Editing a minibinder against a bacterial molybdenum cofactor carrier

An arginine stood out on the target, a bacterial molybdenum cofactor carrier, offering a charged tip for salt bridges and a long stem for packing. Around it lay a mostly helical surface of aromatic, aliphatic and charged side chains. All structures and outcomes described here were computed, not measured.

The target sequence: MIATIRSGGQSGVDRGALDAARAADIPVAGWCPAGGWAEDHPAPPGLLAEYPELTETPSSGTRQRTGWNVRDSDISLILTAPGGTSPGTDLTVGFARHWQRPHLVLDASAWDRSNMTVVVHDVSEWLRQQGSGLVVNVAGPRASEWAGAYAASYRLVTGILEAGAR

The starting binder, 86 residues long: MSRKLSKKEKKRLKKLEKKLKKILNGFIKEVENNNYSAKEIKKVLKKAEKDLEKFVKKHKSKGLPELEVIADILMVALEDKAAEKQ

Predicted starting complex, target first:
Amino acid sequence: MIATIRSGGQSGVDRGALDAARAADIPVAGWCPAGGWAEDHPAPPGLLAEYPELTETPSSGTRQRTGWNVRDSDISLILTAPGGTSPGTDLTVGFARHWQRPHLVLDASAWDRSNMTVVVHDVSEWLRQQGSGLVVNVAGPRASEWAGAYAASYRLVTGILEAGAR
Amino acid sequence: MSRKLSKKEKKRLKKLEKKLKKILNGFIKEVENNNYSAKEIKKVLKKAEKDLEKFVKKHKSKGLPELEVIADILMVALEDKAAEKQ
């Protein structure tokens, strides 16, 4: 069971996770850069105009919000883009290892209609093994890095929240 | 996404990581051993970020992108330690 979905509020994976959690009435939270910067909301208050649940880090850069979202979560789900590395993916994995937080790296480029039920089942089973009342960080590429990022995240998070509905 | 590293690359990265940790530990000790104001802490963090950036650039992180990730993690760890002193 998931108690909170956390992300940085950036376009793509971050945003899909927050929107899926809201649609499921699951609390959202997260750190974002000072000023609320996201690539689709570059000027302050940035993403905070739409996602006031998030809190600004002291830094306006992205590395601190990435690290603090991992630090302040029980686990991280980390989605990867097709055909390229996200600069944030390696950083998120590095932080998870640094703070010894359980995490999954999920090849979202491989997801389609035929396997999504199995993906949701496998992730949900892994989550069950981690505990109950989890604070889950969701990280992955921006919309500019992968056009499918938002939908992939939304679909995954919707599925795992439905599977855990109690 | 982590790439597969050769044995030579792993050995070099481990050596460089130790050097980065030594730099960071110096700043951690400075923060721990002094009763710094918020302004003084900000100066330490700025100096630390500059020193880590110089180290990464000197060792051609272009060929070992993992070094920059390690430096970023260590910088955030220092920021956490500094926040605890507040």

That arginine, target Arg63, formed salt bridges with Glu49 on the binder's second helix and Asp72 on its third. Along the third helix, Val69, Ile73 and Val76 rested against the target, while Asp80 reached target Trp68 and Arg71. Near the binder's N-terminus, Ser2 made a backbone hydrogen bond to target Asp90. Each trial was built on and compared with the best design so far, called the reference.

In trial 1, p.Val69Glu and p.Ile73Glu greatly weakened predicted binding. Binder Val69 had lain against target Asp90 and Leu91, and Ile73 against target Gly94, Phe95 and His98. The variant could not be placed reliably. Burying carboxylates on this largely nonpolar patch, beside an aspartate, was probably costly.

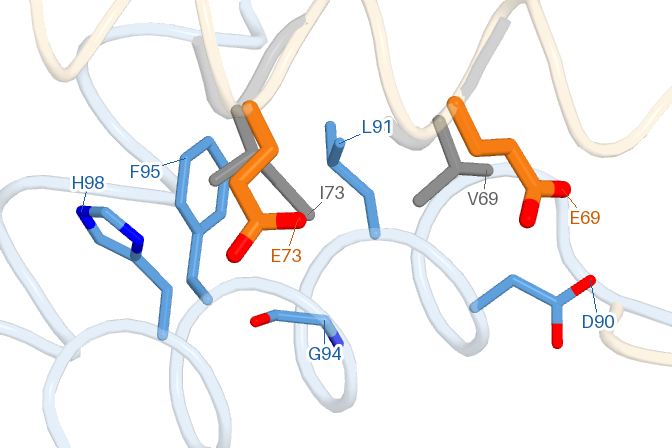
The edits p.Val69Glu and p.Ile73Glu are laid onto the earlier pose near target Asp90, Leu91, Gly94, Phe95 and His98, with old side chains gray, new ones orange and target residues blue. Dashes in these pictures mark polar contacts in a single prediction; the text follows the consensus of the predictions, so the two can differ.

When the binder took on p.Asp72Leu and p.Ala77Asn in trial 2, the result was a predicted loss of binding. Asp72 had both leaned on target Arg63 and paired with its charge, whereas Ala77 only grazed target His98. The new binding mode was uncertain. Leucine cannot form a salt bridge, a plausible cause, although the edits were not separated.

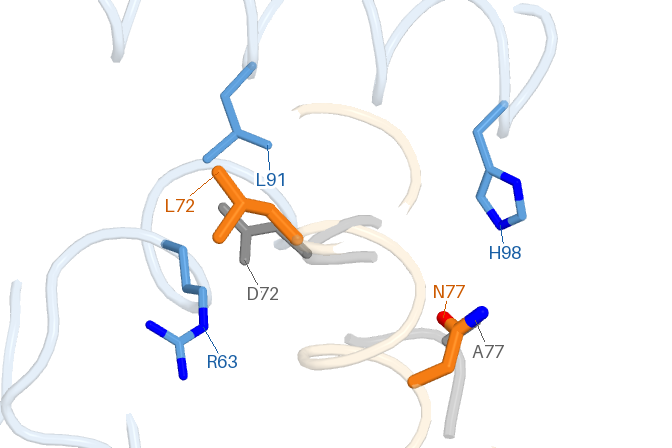
The edits p.Asp72Leu and p.Ala77Asn are shown with target Arg63, Leu91 and His98.

The p.Ala77Met and p.Ala83Leu variant of trial 3 was a keeper, predicted to bind far better. On the third helix, Met77 settled against target His98, which alanine had scarcely reached. Leu83 met target Trp68, where alanine had made no lasting contact. Longer nonpolar side chains can cover aromatic rings and shield them from water, so either edit or both may have helped. This variant became the reference.

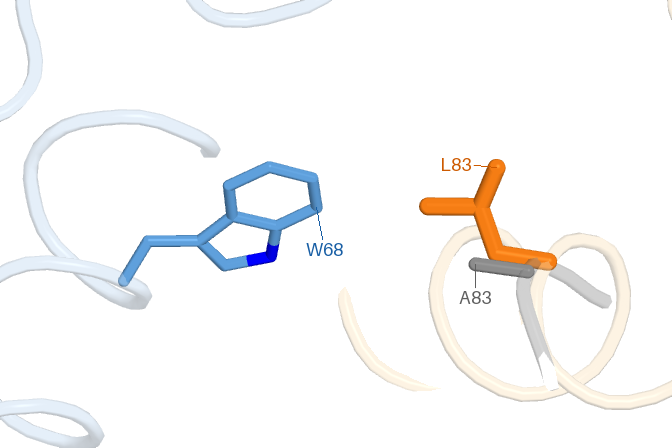
The edit p.Ala83Leu is shown with target Trp68.

In trial 4, p.Val76Thr and p.Glu79Ser appeared to impair modelled binding severely. Val76 had nestled against target Arg63 and Phe95, while Glu79 only brushed target Arg63 and Gln64. No dependable complex emerged. Threonine resembles valine in shape but may have put a hydroxyl where a methyl fitted better, and serine removed a negative charge near the arginine.

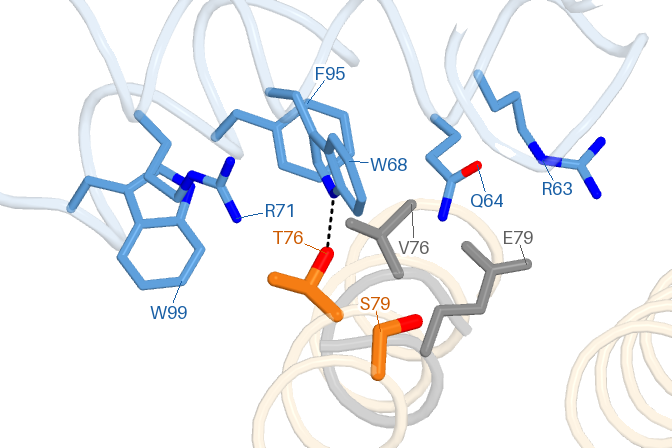
The edits p.Val76Thr and p.Glu79Ser are shown with target Arg63, Gln64, Trp68, Arg71, Phe95 and Trp99.

In terms of predicted binding, p.Val69Arg with p.Ile73Met in trial 5 was a large step backward from the reference. Arg69 still lay against target Asp90 and Leu91. Met73 kept target Gly94 and Phe95 and also reached His98, which Ile73 did not in this reference. These contacts did not explain the loss.

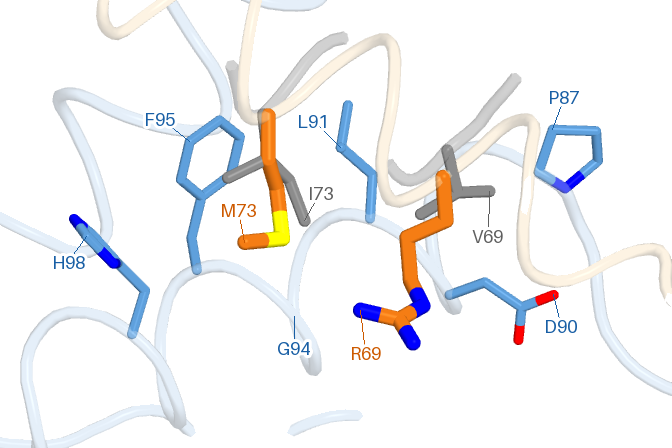
The edits p.Val69Arg and p.Ile73Met are shown with target Pro87, Asp90, Leu91, Gly94, Phe95 and His98.

In trial 6, p.Asp72Arg and p.Glu79Lys sharply weakened computed binding. Both acids had sat by target Arg63, Asp72 in a salt bridge and Glu79 at the margin. The variant found no convincing position, as might be expected if its new positive charges repelled the arginine.

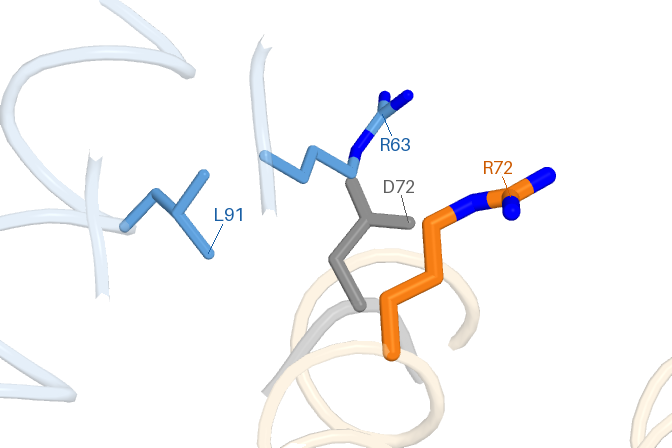
The edit p.Asp72Arg is shown with target Arg63 and Leu91.

Giving the binder p.Asp72Trp and p.Val76Trp in trial 7 resulted in a large predicted loss of binding. The original residues, one helical turn apart, had both pressed against target Arg63, and their replacements could not be located with confidence. Tryptophan can stack on arginine, but here the bulky rings probably crowded the site while also giving up a salt bridge.

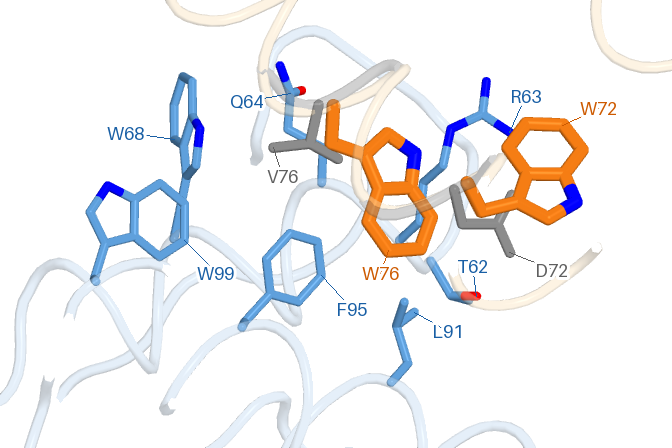
The edits p.Asp72Trp and p.Val76Trp are laid onto the earlier pose near target Arg63, Trp68, Leu91, Phe95 and Trp99.

The p.Met1Ala and p.Leu83Val variant of trial 8 was one to drop, predicted to bind far worse. Binder Met1 had skimmed target Asp90 and Arg97, and Ala1 instead made a backbone hydrogen bond to target Thr85. Val83 still touched target Trp68, so the contacts offered no clear cause. The shorter valine may have covered the ring less well, and it is less suited to helices, but the N-terminal edit could also have mattered.

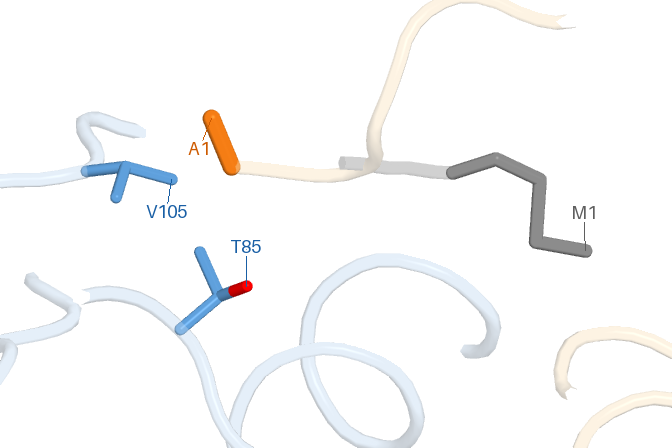
The edit p.Met1Ala is shown near target Thr85 and Val105, with the old binder laid onto the new pose.

In trial 9, p.Glu49Phe and p.Glu79Phe appeared to impair predicted binding heavily. Glu49 had reached from the second helix to pair with target Arg63, and Glu79 had hovered near the same residue. The variant's placement was unresolved, but the result suggested that aromatic rings were poor substitutes for negative charge around this arginine.

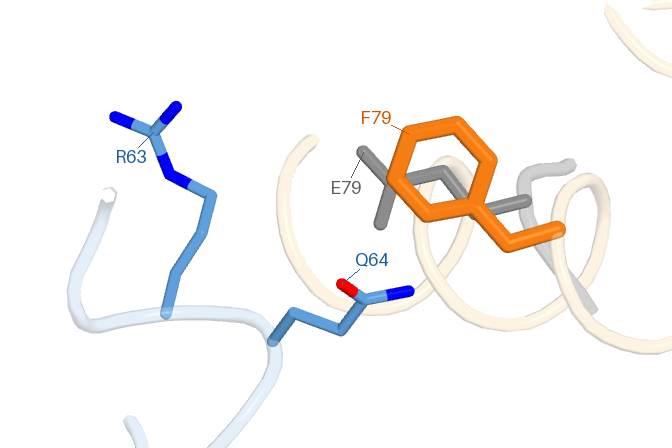
The edit p.Glu79Phe is shown with target Arg63 and Gln64.

For modelled binding, p.Met77Thr with p.Leu83Tyr in trial 10 was a long step back from the reference. Thr77 exchanged methionine's packing against target His98 for a hydrogen bond to it. Tyr83 retained target Trp68 and extended to Pro58. A hydrogen bond that competes with water may not have repaid the lost nonpolar cover, or tyrosine may have fitted less comfortably than leucine.

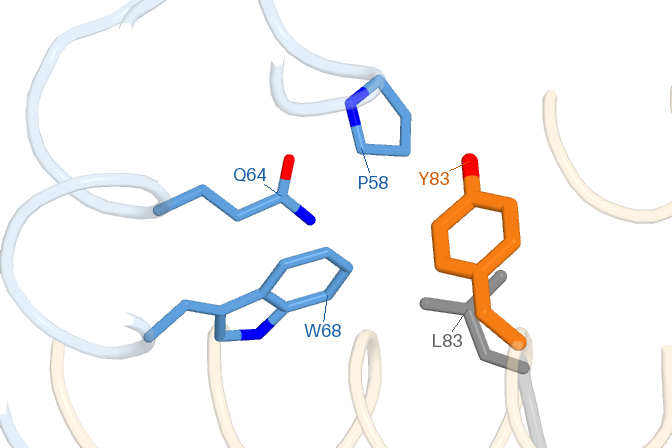
The edit p.Leu83Tyr is shown with target Pro58, Gln64 and Trp68.

In trial 11, p.Asp72Glu and p.Glu79Gln weakened predicted binding. Glu72 preserved the packing and salt bridge with target Arg63 and also touched target Leu91, while Gln79 stayed as peripheral as Glu79. The contacts left the decline unexplained. A longer acid that had to bend to fit, or the missing charge at binder position 79, could have been responsible.

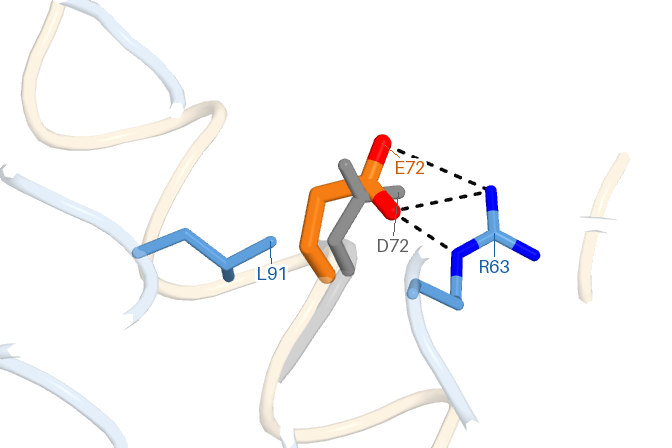
The edit p.Asp72Glu is shown with target Arg63 and Leu91.

When the binder took on p.Ser2Lys and p.Met77Val in trial 12, the result was a loss of computed binding. In the reference, Ser2 had rested on target Thr85 and hydrogen-bonded to it, whereas Lys2 made only glancing contact. Val77 remained against target His98. Either the loosened loop contact or the shorter, branched side chain at binder position 77 might have accounted for the loss.

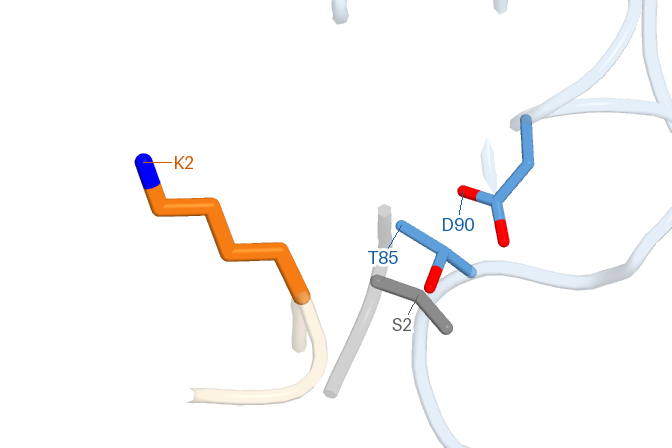
The edit p.Ser2Lys is shown with target Thr85 and Asp90.

The p.Asp72Ile and p.Val76Tyr variant of trial 13 was dropped, being predicted to bind far worse. Isoleucine could not reproduce the charge pairing of Asp72 with target Arg63, and tyrosine was probably too large for the space valine had filled by target Arg63 and Phe95. No trustworthy arrangement was available to check this reading.

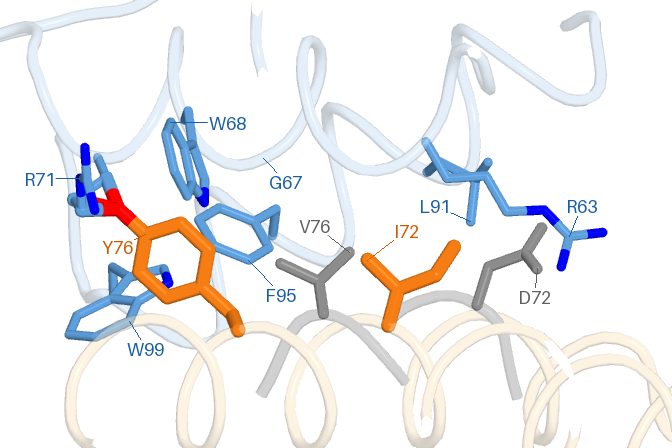
The edits p.Asp72Ile and p.Val76Tyr are shown with target Arg63, Trp68, Arg71, Leu91, Phe95 and Trp99.

In trial 14, p.Glu53Lys and p.Asp80Asn appeared to improve predicted binding. Binder position 53, on the second helix, had no consistent target contact before or after. Asn80 kept the hydrogen bond to target Trp68 but gave up the salt bridge to target Arg71, so no new contact explained the gain. A neutral amide is cheaper to withdraw from water than a carboxylate, which may have helped, though Lys53 could have acted indirectly. Both edits were carried into the new reference.

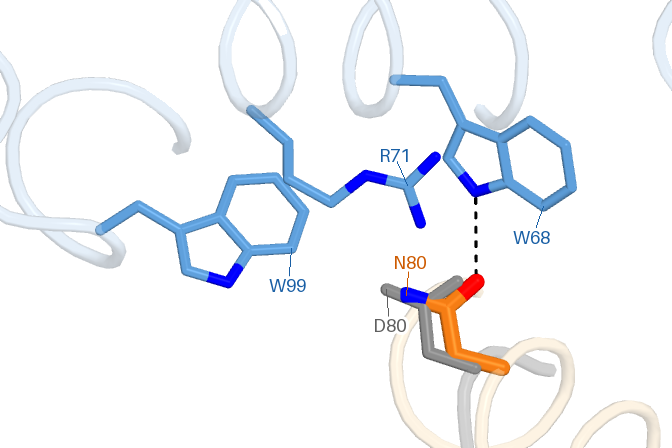
The edit p.Asp80Asn is shown with target Trp68, Arg71 and Trp99.

In terms of expected binding, p.Glu49Tyr with p.Asp72Ile in trial 15 was a major step backward from the reference. Both acids had formed salt bridges with target Arg63, and the variant had no well-defined place on the target. Depriving the arginine of these partners was the likeliest cause.

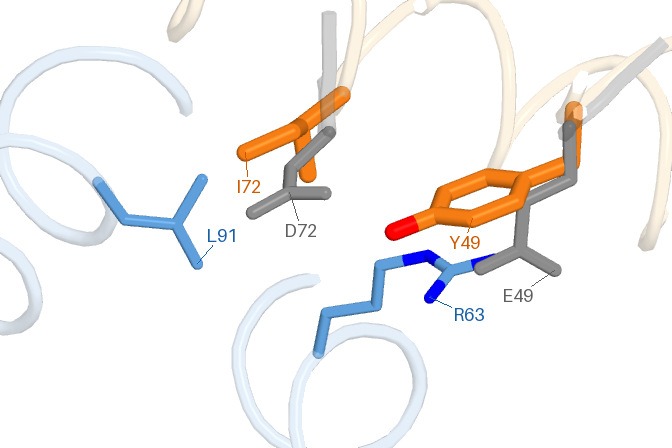
The edits p.Glu49Tyr and p.Asp72Ile are shown with target Arg63 and Leu91.

The best design overall came from trial 14 and carried p.Glu53Lys, p.Ala77Met, p.Asp80Asn and p.Ala83Leu. It was predicted to bind far better than the start, with a confidently modelled interface. In that model, binder Glu79 formed a salt bridge with target Arg63 and a hydrogen bond with target Gln64. Binder Met75 also lay against the arginine, Leu83 touched target Pro58 as well as Trp68, and Ser2 hydrogen-bonded to target Asp90.

The final sequence: MSRKLSKKEKKRLKKLEKKLKKILNGFIKEVENNNYSAKEIKKVLKKAEKDLKKFVKKHKSKGLPELEVIADILMVMLENKALEKQ

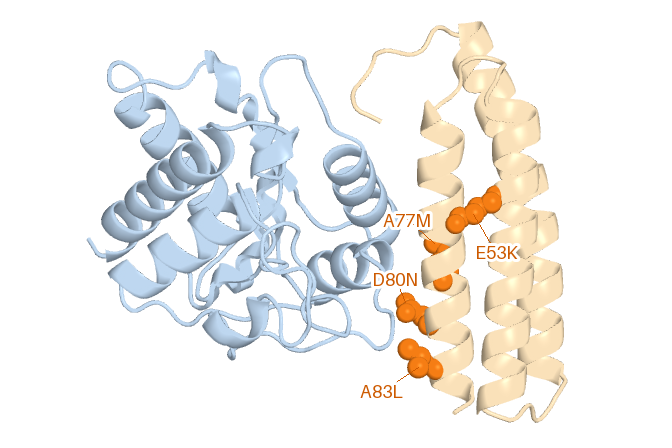
The whole final complex is shown with the target pale blue, the binder pale orange and the side chains that differ from the start as orange spheres.

Against this target, the predictions favored a binder that surrounded target Arg63 with acids, namely Glu49, Asp72 and Glu79. They also favored nonpolar side chains of moderate size along the third helix: Val69 by target Leu91, Ile73 and Val76 by target Phe95, Met77 on target His98 and Leu83 on target Trp68. At binder position 80, a neutral hydrogen-bond partner for that tryptophan sufficed, at least alongside Lys53.

Because edits came in pairs, each single-position preference remained an inference. The predictions disfavored variants that removed or reversed the charges around target Arg63, put charge at binder positions 69 and 73, crowded positions 72 and 76 with aromatic rings, or shortened Met77 or Leu83 to small, branched side chains.